Biochemist: What surface does this nanobody cover on its target, the small subunit of a phage terminase?

Structural biologist: A mostly helical face, where hydrophobic side chains lie among arginines and other polar residues. The structures and binding effects are all computed, and none has been tested by experiment.

Biochemist: I number each chain sequentially, without an antibody scheme.

The target is: MQNPELSAEIERLKKEFPGADENKMRALEGLIEQAACERIYLRRLNQQALISGLVKIHPDNPQIQQTLPVSGEIAKHSAALTNIMDKLMKHLAVDMDDEEDGLSDYE

The starting nanobody is: QVQLQESGGGLEQAGDSLRLSCAASGLTWFLSAAGWFRQAPGKEREFVAYIDTEVGSTYYTNSVKGRFTISRDNAKNTVYLQMNSLKPEDTAVYYCARGVSVVSPESPEEYAYWGQGTQVTVSS

Co-folded model of the target and the binder:
């Protein structure tokens, strides 16, 4: 059974690494598929947030707000996708001149 | 590696206009959140504007509404900040930021990638 949306996202992501070694691409296929799944899920969560909003505001005191479940899922999966993409970029980098000096964002 | 480069900063007179650009290089397929922040001397970095680069929806801090416009050109992988009716209080270093998806556009910690900043100075 094929998911056309998932297949399209996988192909979009693979096109971002045009010079990548075939053996590395095969070894990282699971991460590539996971990244594509996360991106699709985030797209759907963002669509849900357009309908529901991200917070529920207390009707009598606007300083009191409760985050909706979709807000937590967006934050969680945004962080997950960032981590997956950082790993892919490190393993599939093709130009040493563009490599960052250290990983300050993860300290 | 994702790299962001701001440009277009400079010295302007109050009432003038200025357009900032933020060009992204590297892999940006997964980055649908883009924002502008600014930091004046001795102050904390503050939110200015946000755009969802897939949908195009925008959000602005109150002090710039009606004067500033954020936009994007996805073909050039570039985000812009058009600043009209400049005021001396707009003087700051302006930073471009990108993230995957953000819950609170005003929160700098939700953006994973940052530019180096470009100085905007507005004299009276």
């Amino acid at each position: 059974m094929q998911n056309p949306e998932l297949s399209a996202e996988i192909e979009r992501l693979k096109k971002e690494f045009p010079g990548a070694d075939e053996n590395k691409m095969r070894a990282l296929e699971g991460l590539i598929e996971q990244a594509a799944c996360e991106r699709i899920y985030l797209r759907r969560l963002n669509q849900q947030a357009l309908i529901s909003g991200l917070v529920k505001i207390h009707p009598d005191n606007p300083q009191i707000q409760q985050t909706l479940p979709v807000s937590g899922e967006i934050a969680k999966h945004s962080a997950a996708l960032t981590n997956i993409m950082d790993k892919l970029m490190k393993h599939l980098a093709v130009d040493m001149d563009d490599e960052e000096d250290g990983l300050s964002d993860y300290e | 590696q994702v790299q962001l480069q701001e440009s277009g900063g400079g010295l302007e007179q109050a009432g003038d206009s200025l357009r900032l650009s933020c060009a992204a290089s590297g892999l940006t397929w997964f980055l649908s959140a883009a924002g502008w922040f600014r930091q004046a001397p001795g102050k904390e970095r503050e939110f200015v504007a946000y755009i969802d680069t897939e949908v195009g929806s925008t959000y602005y801090t109150n002090s710039v509404k009606g004067r500033f416009t954020i936009s994007r050109d996805n073909a050039k992988n570039t985000v812009y900040l058009q600043m009209n009716s400049l005021k001396p209080e707009d003087t700051a270093v302006y930073y471009c930021a990108r993230g995957v998806s953000v819950v609170s556009p005003e929160s700098p910690e939700e953006y994973a990638y940052w530019g180096q900043g470009t100085q905007v100075t507005v004299s009276s």

The first variant combines L27S in CDR1 with S101N in CDR3. What happens?

Structural biologist: The modelled interaction gets weaker. Binder Leu27 lies against target Glu16, Phe17, Met85 and Met89, while binder Ser101 hydrogen-bonds to target Asn46 and, through its backbone, to Ser78. Serine at 27 plausibly gives up hydrophobic contact, but the variant has no reliable placement, and either change could be responsible.

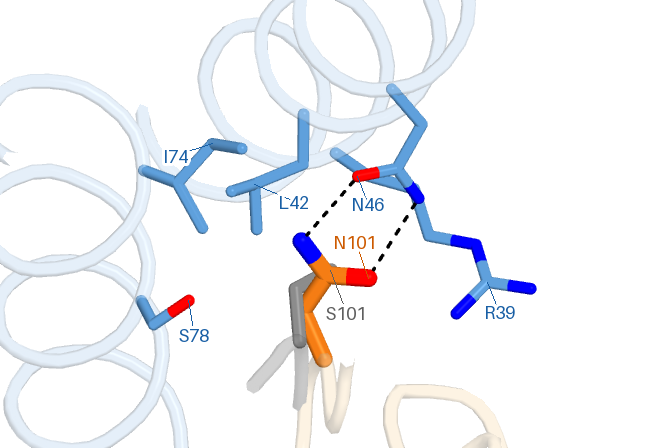
S101N near target Asn46, Ile74 and Ser78, with the old side chain gray, the new one orange and target residues blue. Here and below, any dashes link polar atoms that lie close in one sampled model; the description keeps to bonds found in a majority of the models.

Biochemist: What about F30V in CDR1, with S101G?

Structural biologist: This also weakens the modelled interaction, leaving the binding geometry uncertain. Binder Phe30 rests on target Leu81 and Met85, which valine may be too short to cover, and glycine removes the hydroxyl at 101.

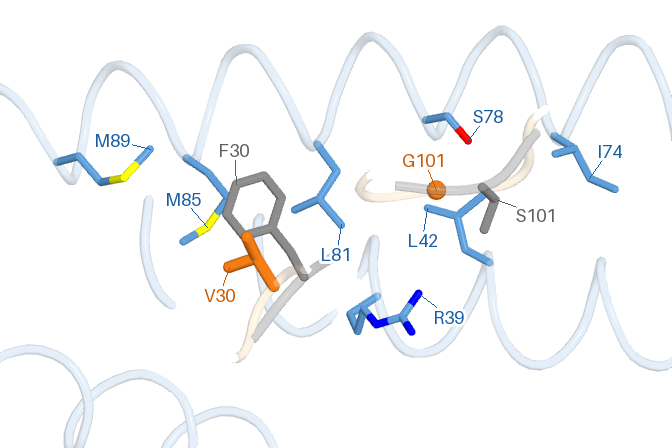
F30V and S101G, overlaid on the incumbent's pose, near target Ser78, Leu81 and Met85.

Biochemist: Suppose S101G comes with E54I in CDR2?

Structural biologist: Again the modelled interaction is weaker, with no dependable pose. Binder Glu54 forms a salt bridge with target Arg39, which isoleucine cannot do. The glycine may cost something too.

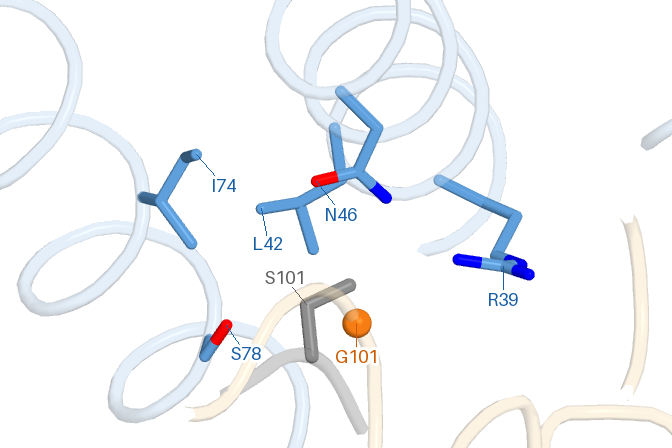
S101G, overlaid on the incumbent's pose, near target Arg39, Asn46 and Ser78.

Biochemist: And E54L alone?

Structural biologist: That is enough to weaken the modelled interaction. The new contacts are unclear, but leucine replaces a carboxylate beside target Arg39, so I infer that the charge matters.

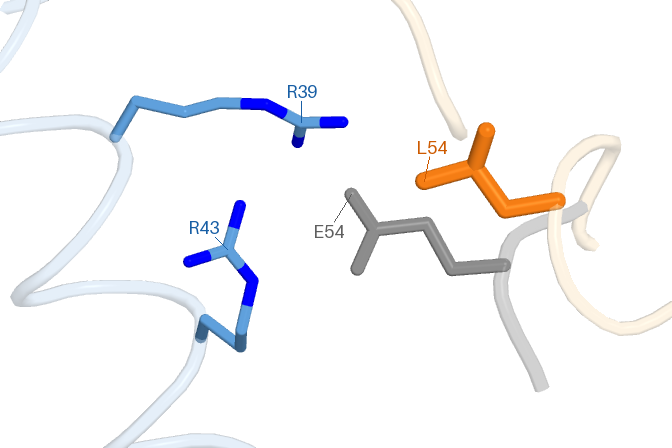
E54L beside target Arg39 and Arg43.

Biochemist: How does L27I fare with V55Q in CDR2?

Structural biologist: The modelled interaction gets stronger, and this variant becomes the incumbent, our best so far. Binder Ile27 keeps target Glu16, Phe17 and Met89 but loses Met85. Binder Gln55 grazes target Leu50, whereas valine has no consistent partner. These small shifts don't clearly explain the gain.

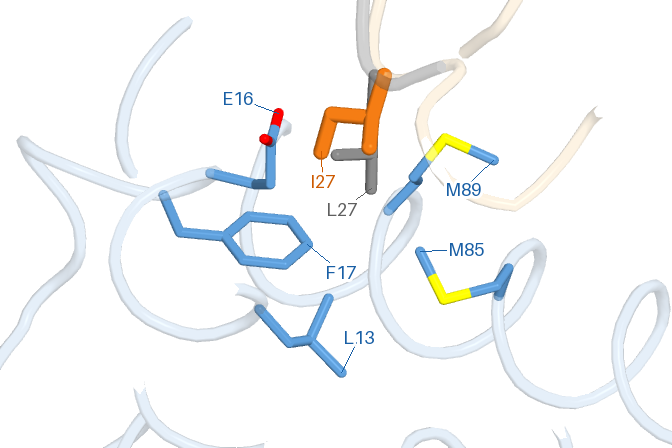
L27I among target Glu16, Phe17, Met85 and Met89.

Biochemist: From there, F30Y with Y113P in CDR3?

Structural biologist: The modelled interaction becomes much weaker, and the nanobody cannot be placed reliably. Tyrosine at 30 would bring a hydroxyl toward target Leu81, Met85 and Met89. Proline removes the ring by which binder Tyr113 touches target Thr82, along with its hydrogen bond to Asp86, and may distort the loop.

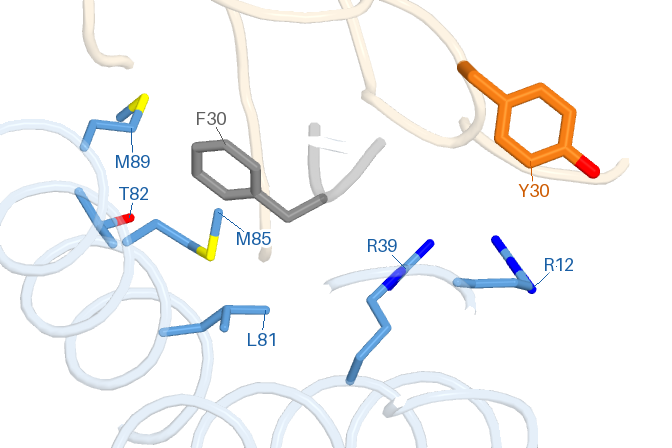
F30Y, overlaid on the incumbent's pose, near target Leu81, Met85 and Met89.

Biochemist: What if E54L and S101N join V103I in CDR3?

Structural biologist: Together they sharply weaken the modelled interaction. E54L again forfeits the salt bridge, and asparagine adds bulk at 101. Binder Val103 sits against target Leu54, Ser71 and Ile74, but without a credible pose I can't judge isoleucine there.

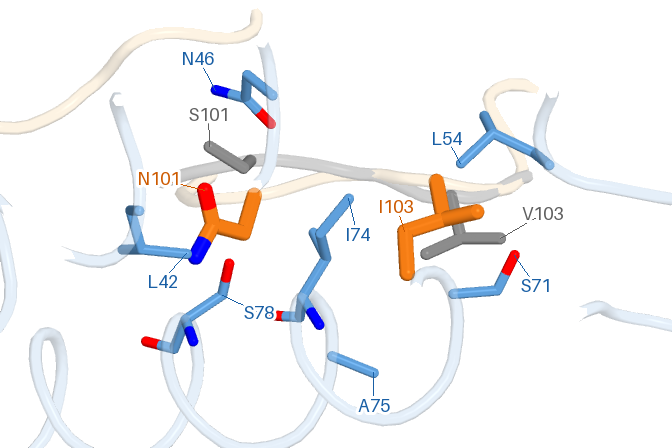
S101N and V103I, overlaid on the incumbent's pose, near target Asn46, Leu54, Ser71 and Ile74.

Biochemist: Take the reversion I27L, with W29Y in CDR1 and S101V.

Structural biologist: A weaker modelled interaction results, with no settled arrangement. Binder Trp29 spans target Leu13, Glu16 and Arg39, and tyrosine offers less surface. Valine also lacks the hydroxyl at 101, so the cause is unresolved.

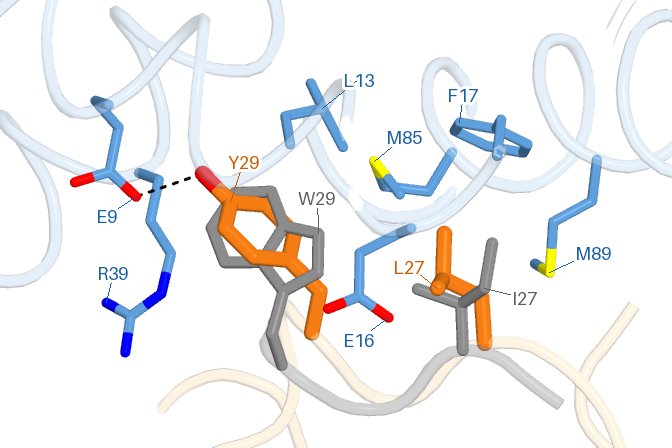
W29Y and I27L near target Leu13, Glu16, Phe17 and Arg39.

Biochemist: How about E54Q with A112H in CDR3?

Structural biologist: The modelled interaction is far weaker, and its geometry doubtful. Glutamine keeps the shape of binder Glu54 without the charge that pairs with target Arg39. Binder Ala112 just brushes target Thr82, where histidine might be crowded.

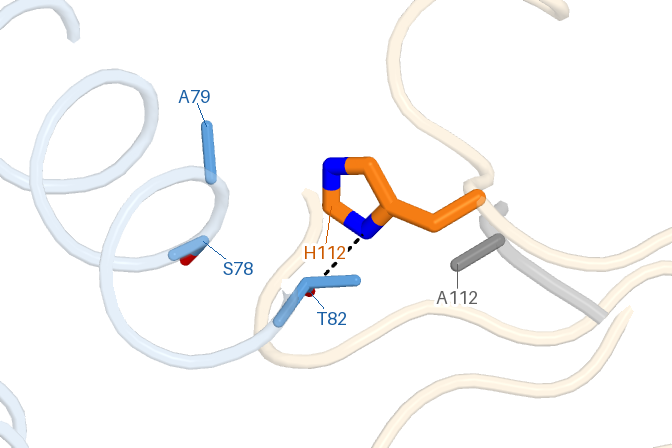
A112H near target Ser78, Ala79 and Thr82.

Biochemist: And E54Q with I27A and Y113D?

Structural biologist: That greatly weakens the modelled interaction too. No trustworthy pose emerges, but each change has a possible cost. The salt bridge goes, alanine offers little to target Phe17 and Met89, and aspartate at 113 could repel target Asp86.

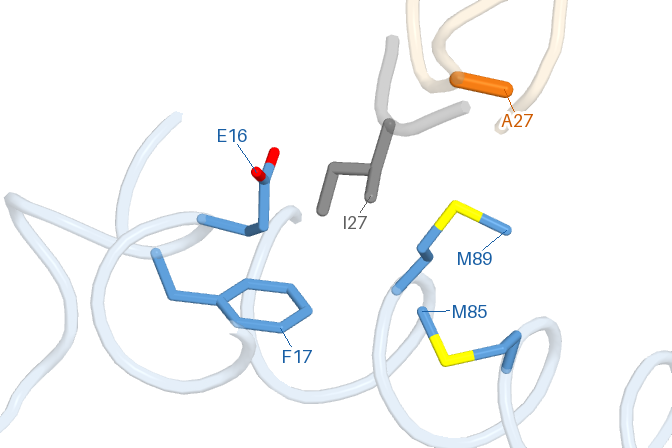
I27A, overlaid on the incumbent's pose, near target Glu16, Phe17 and Met89.

Biochemist: What does S101T do by itself?

Structural biologist: The modelled interaction is essentially unchanged, so the incumbent stays. Binder Thr101 keeps the backbone bond to target Ser78, lies against Asn46 and Ile74, and hydrogen-bonds to Arg39 instead of Asn46. Elsewhere, binder Val2 leaves target Met89 and binder Tyr113 loses its bond to Asp86, perhaps offsetting any gain.

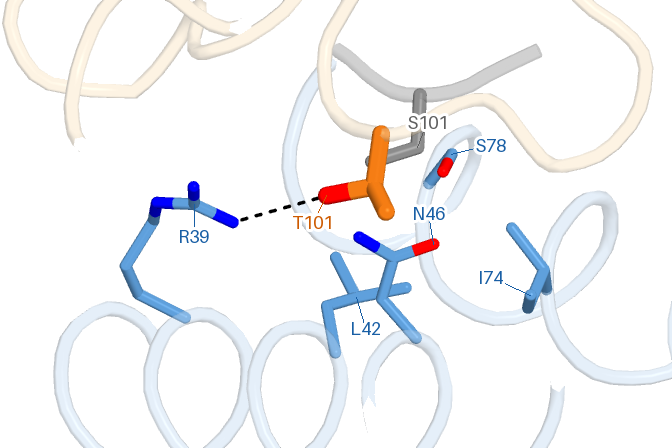
S101T among target Arg39, Asn46, Ile74 and Ser78.

Biochemist: And V103N by itself?

Structural biologist: The modelled interaction holds about level, and the change isn't kept. Like valine, binder Asn103 touches target Leu54, Ser71 and Ile74, and it adds hydrogen bonds to the side chain and backbone of Ser71. These may only repay the cost of taking an amide out of water.

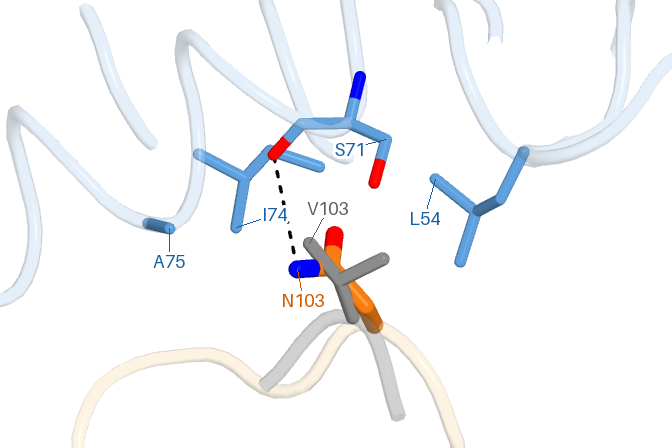
V103N beside target Leu54, Ser71 and Ile74.

Biochemist: Now pair V103N with S32T in CDR1.

Structural biologist: The pair strengthens the modelled interaction, and both changes are carried forward. Binder Asn103 bonds to target Ser71 as before, and binder Thr32 skims Asn46 as well as the Arg39 that serine reaches. Binder Trp29 gains target Ala35 and binder Glu54 gains Arg43, though the Val2 contact and Tyr113 hydrogen bond are lost. Since V103N alone is neutral, Thr32 seems to contribute, possibly by helping to seat the loops.

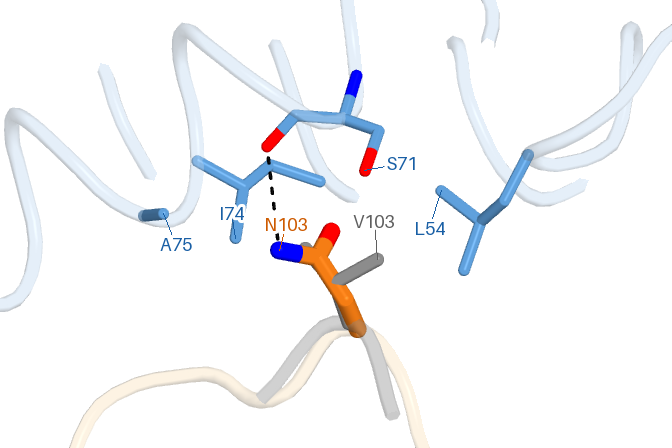
V103N with target Leu54, Ser71, Ile74 and Ala75.

Biochemist: What about P105I, further along CDR3?

Structural biologist: It makes little difference to the modelled interaction, and proline stays. Neither side chain has a lasting contact with the target, although binder Glu54 loses some contact with target Arg43.

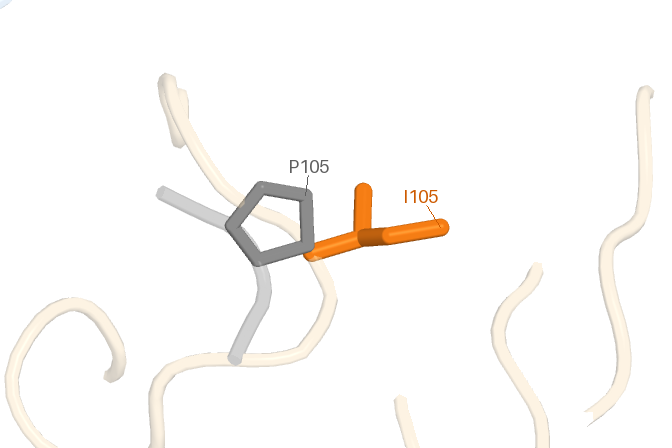
P105I, with no target residue near enough to draw.

Biochemist: How does S101T behave in this incumbent?

Structural biologist: Here the modelled interaction grows stronger, so threonine is kept. Binder Thr101 retains the backbone bond to target Ser78 and nestles against Asn46 and Ile74. Serine's hydrogen bond to Asn46 goes, but binder Asp52 now supplies one. That handover may be why a previously neutral change helps in this background.

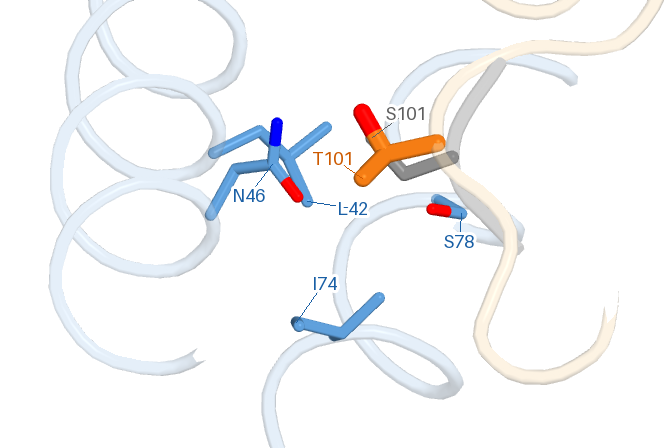
S101T among target Leu42, Asn46, Ile74 and Ser78.

Biochemist: Consider Q55N, T101P and V102E together.

Structural biologist: The modelled interaction weakens greatly, with no convincing placement. Proline could disrupt the backbone bond from binder 101 to target Ser78. Glutamate puts a charge where binder Val102 brushes target Ile74, and asparagine shortens binder Gln55, which only skims target Asn46, Gln47 and Leu50.

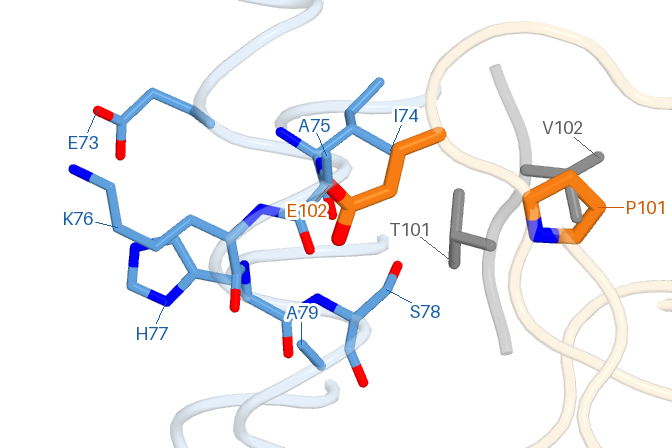
T101P and V102E, overlaid on the incumbent's pose, near target Ile74, His77 and Ser78.

Biochemist: And I27V with T101N?

Structural biologist: That gives a much weaker modelled interaction. Binder Val27 keeps isoleucine's partners and adds target Met85. Binder Asn101 touches target Ile74 and hydrogen-bonds to Asn46, but the backbone bond to Ser78 disappears, as does the bond from binder Asp52 to Asn46. I suspect position 101, though the changes aren't separated.

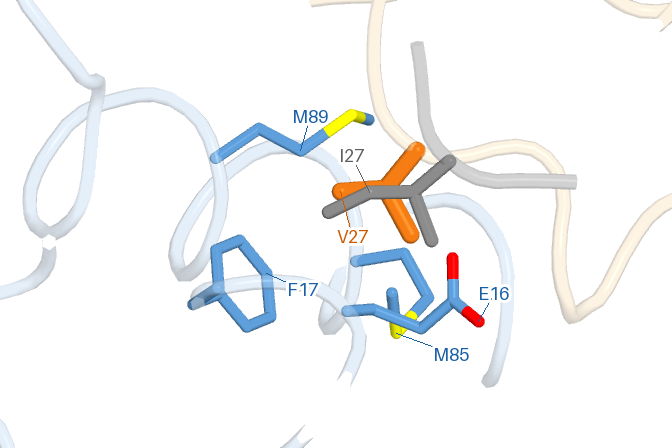
I27V among target Glu16, Phe17, Met85 and Met89.

Biochemist: What of F30Y with Y113Q?

Structural biologist: The modelled interaction falls off steeply, and the pose is uncertain. Binder Tyr113 now only grazes target Asp86 and Met89, so suspicion falls on the hydroxyl that Tyr30 would bring toward target Leu81 and Met85. Still, F30Y never appears without a change at 113.

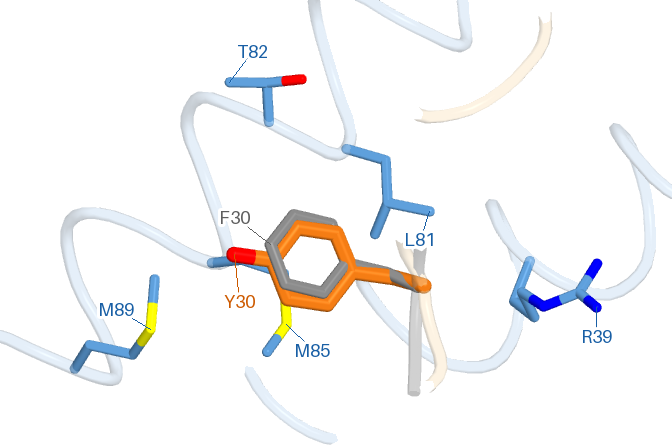
F30Y, overlaid on the incumbent's pose, near target Leu81, Met85 and Met89.

Biochemist: How about F30W, E54D and Q55L?

Structural biologist: They make the modelled interaction stronger, and all are kept. Binder Trp30 covers target Leu81, Met85 and Met89 as phenylalanine does, and adds Thr82. Binder Asp54 preserves the salt bridges to target Arg39 and Arg43 while lying snugly against Arg39. Binder Leu55 settles on target Asn46 and Gln47, which glutamine only skims. Closer packing with the charge intact is a plausible reason, but no single change can take the credit.

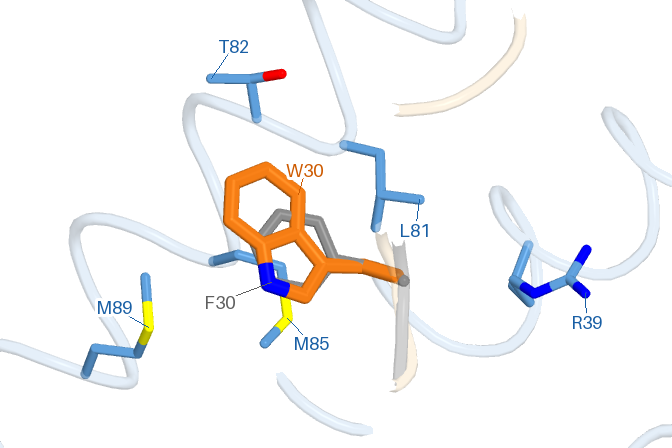
F30W near target Leu81, Thr82, Met85 and Met89.

Biochemist: Which design is best overall?

Structural biologist: That one, carrying L27I, F30W, S32T, E54D, V55L, S101T and V103N relative to the start. Its modelled interaction is far stronger than the starting nanobody's, though the predicted interface is only moderately confident.

Its sequence is: QVQLQESGGGLEQAGDSLRLSCAASGITWWLTAAGWFRQAPGKEREFVAYIDTDLGSTYYTNSVKGRFTISRDNAKNTVYLQMNSLKPEDTAVYYCARGVTVNSPESPEEYAYWGQGTQVTVSS

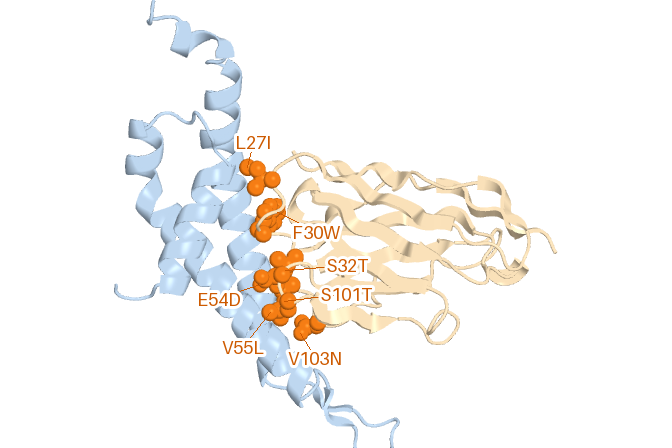
The whole final complex, with the target pale blue, the binder pale orange and side chains that differ from the start as orange spheres.

Biochemist: So what does this target want from a binder?

Structural biologist: The predictions favor large hydrophobic side chains in CDR1. Binder Ile27 meets target Phe17 and Met89, Trp29 spreads from Leu13 to Arg39 and hydrogen-bonds to Glu9, and Trp30 covers Leu81, Met85 and Met89. In CDR2 they favor an acid at 54, facing target Arg39 and Arg43, with Asp52 bonding to Asn46 and Leu55 alongside.

In CDR3, binder Val100 rests on target Ser78 and Leu81, and 101 suits a small hydroxyl-bearing residue that keeps its backbone bond to Ser78, preferably threonine in the later background. Position 103 accepts valine or asparagine, the latter improving the prediction when paired with Thr32.

The clearest thing to avoid is losing the charge at 54. The predictions also disfavor serine or alanine at 27, tyrosine at 29, valine or tyrosine at 30, glycine, valine, asparagine or proline at 101, and replacing Tyr113, but those changes appear only in combinations, so each warning is tentative.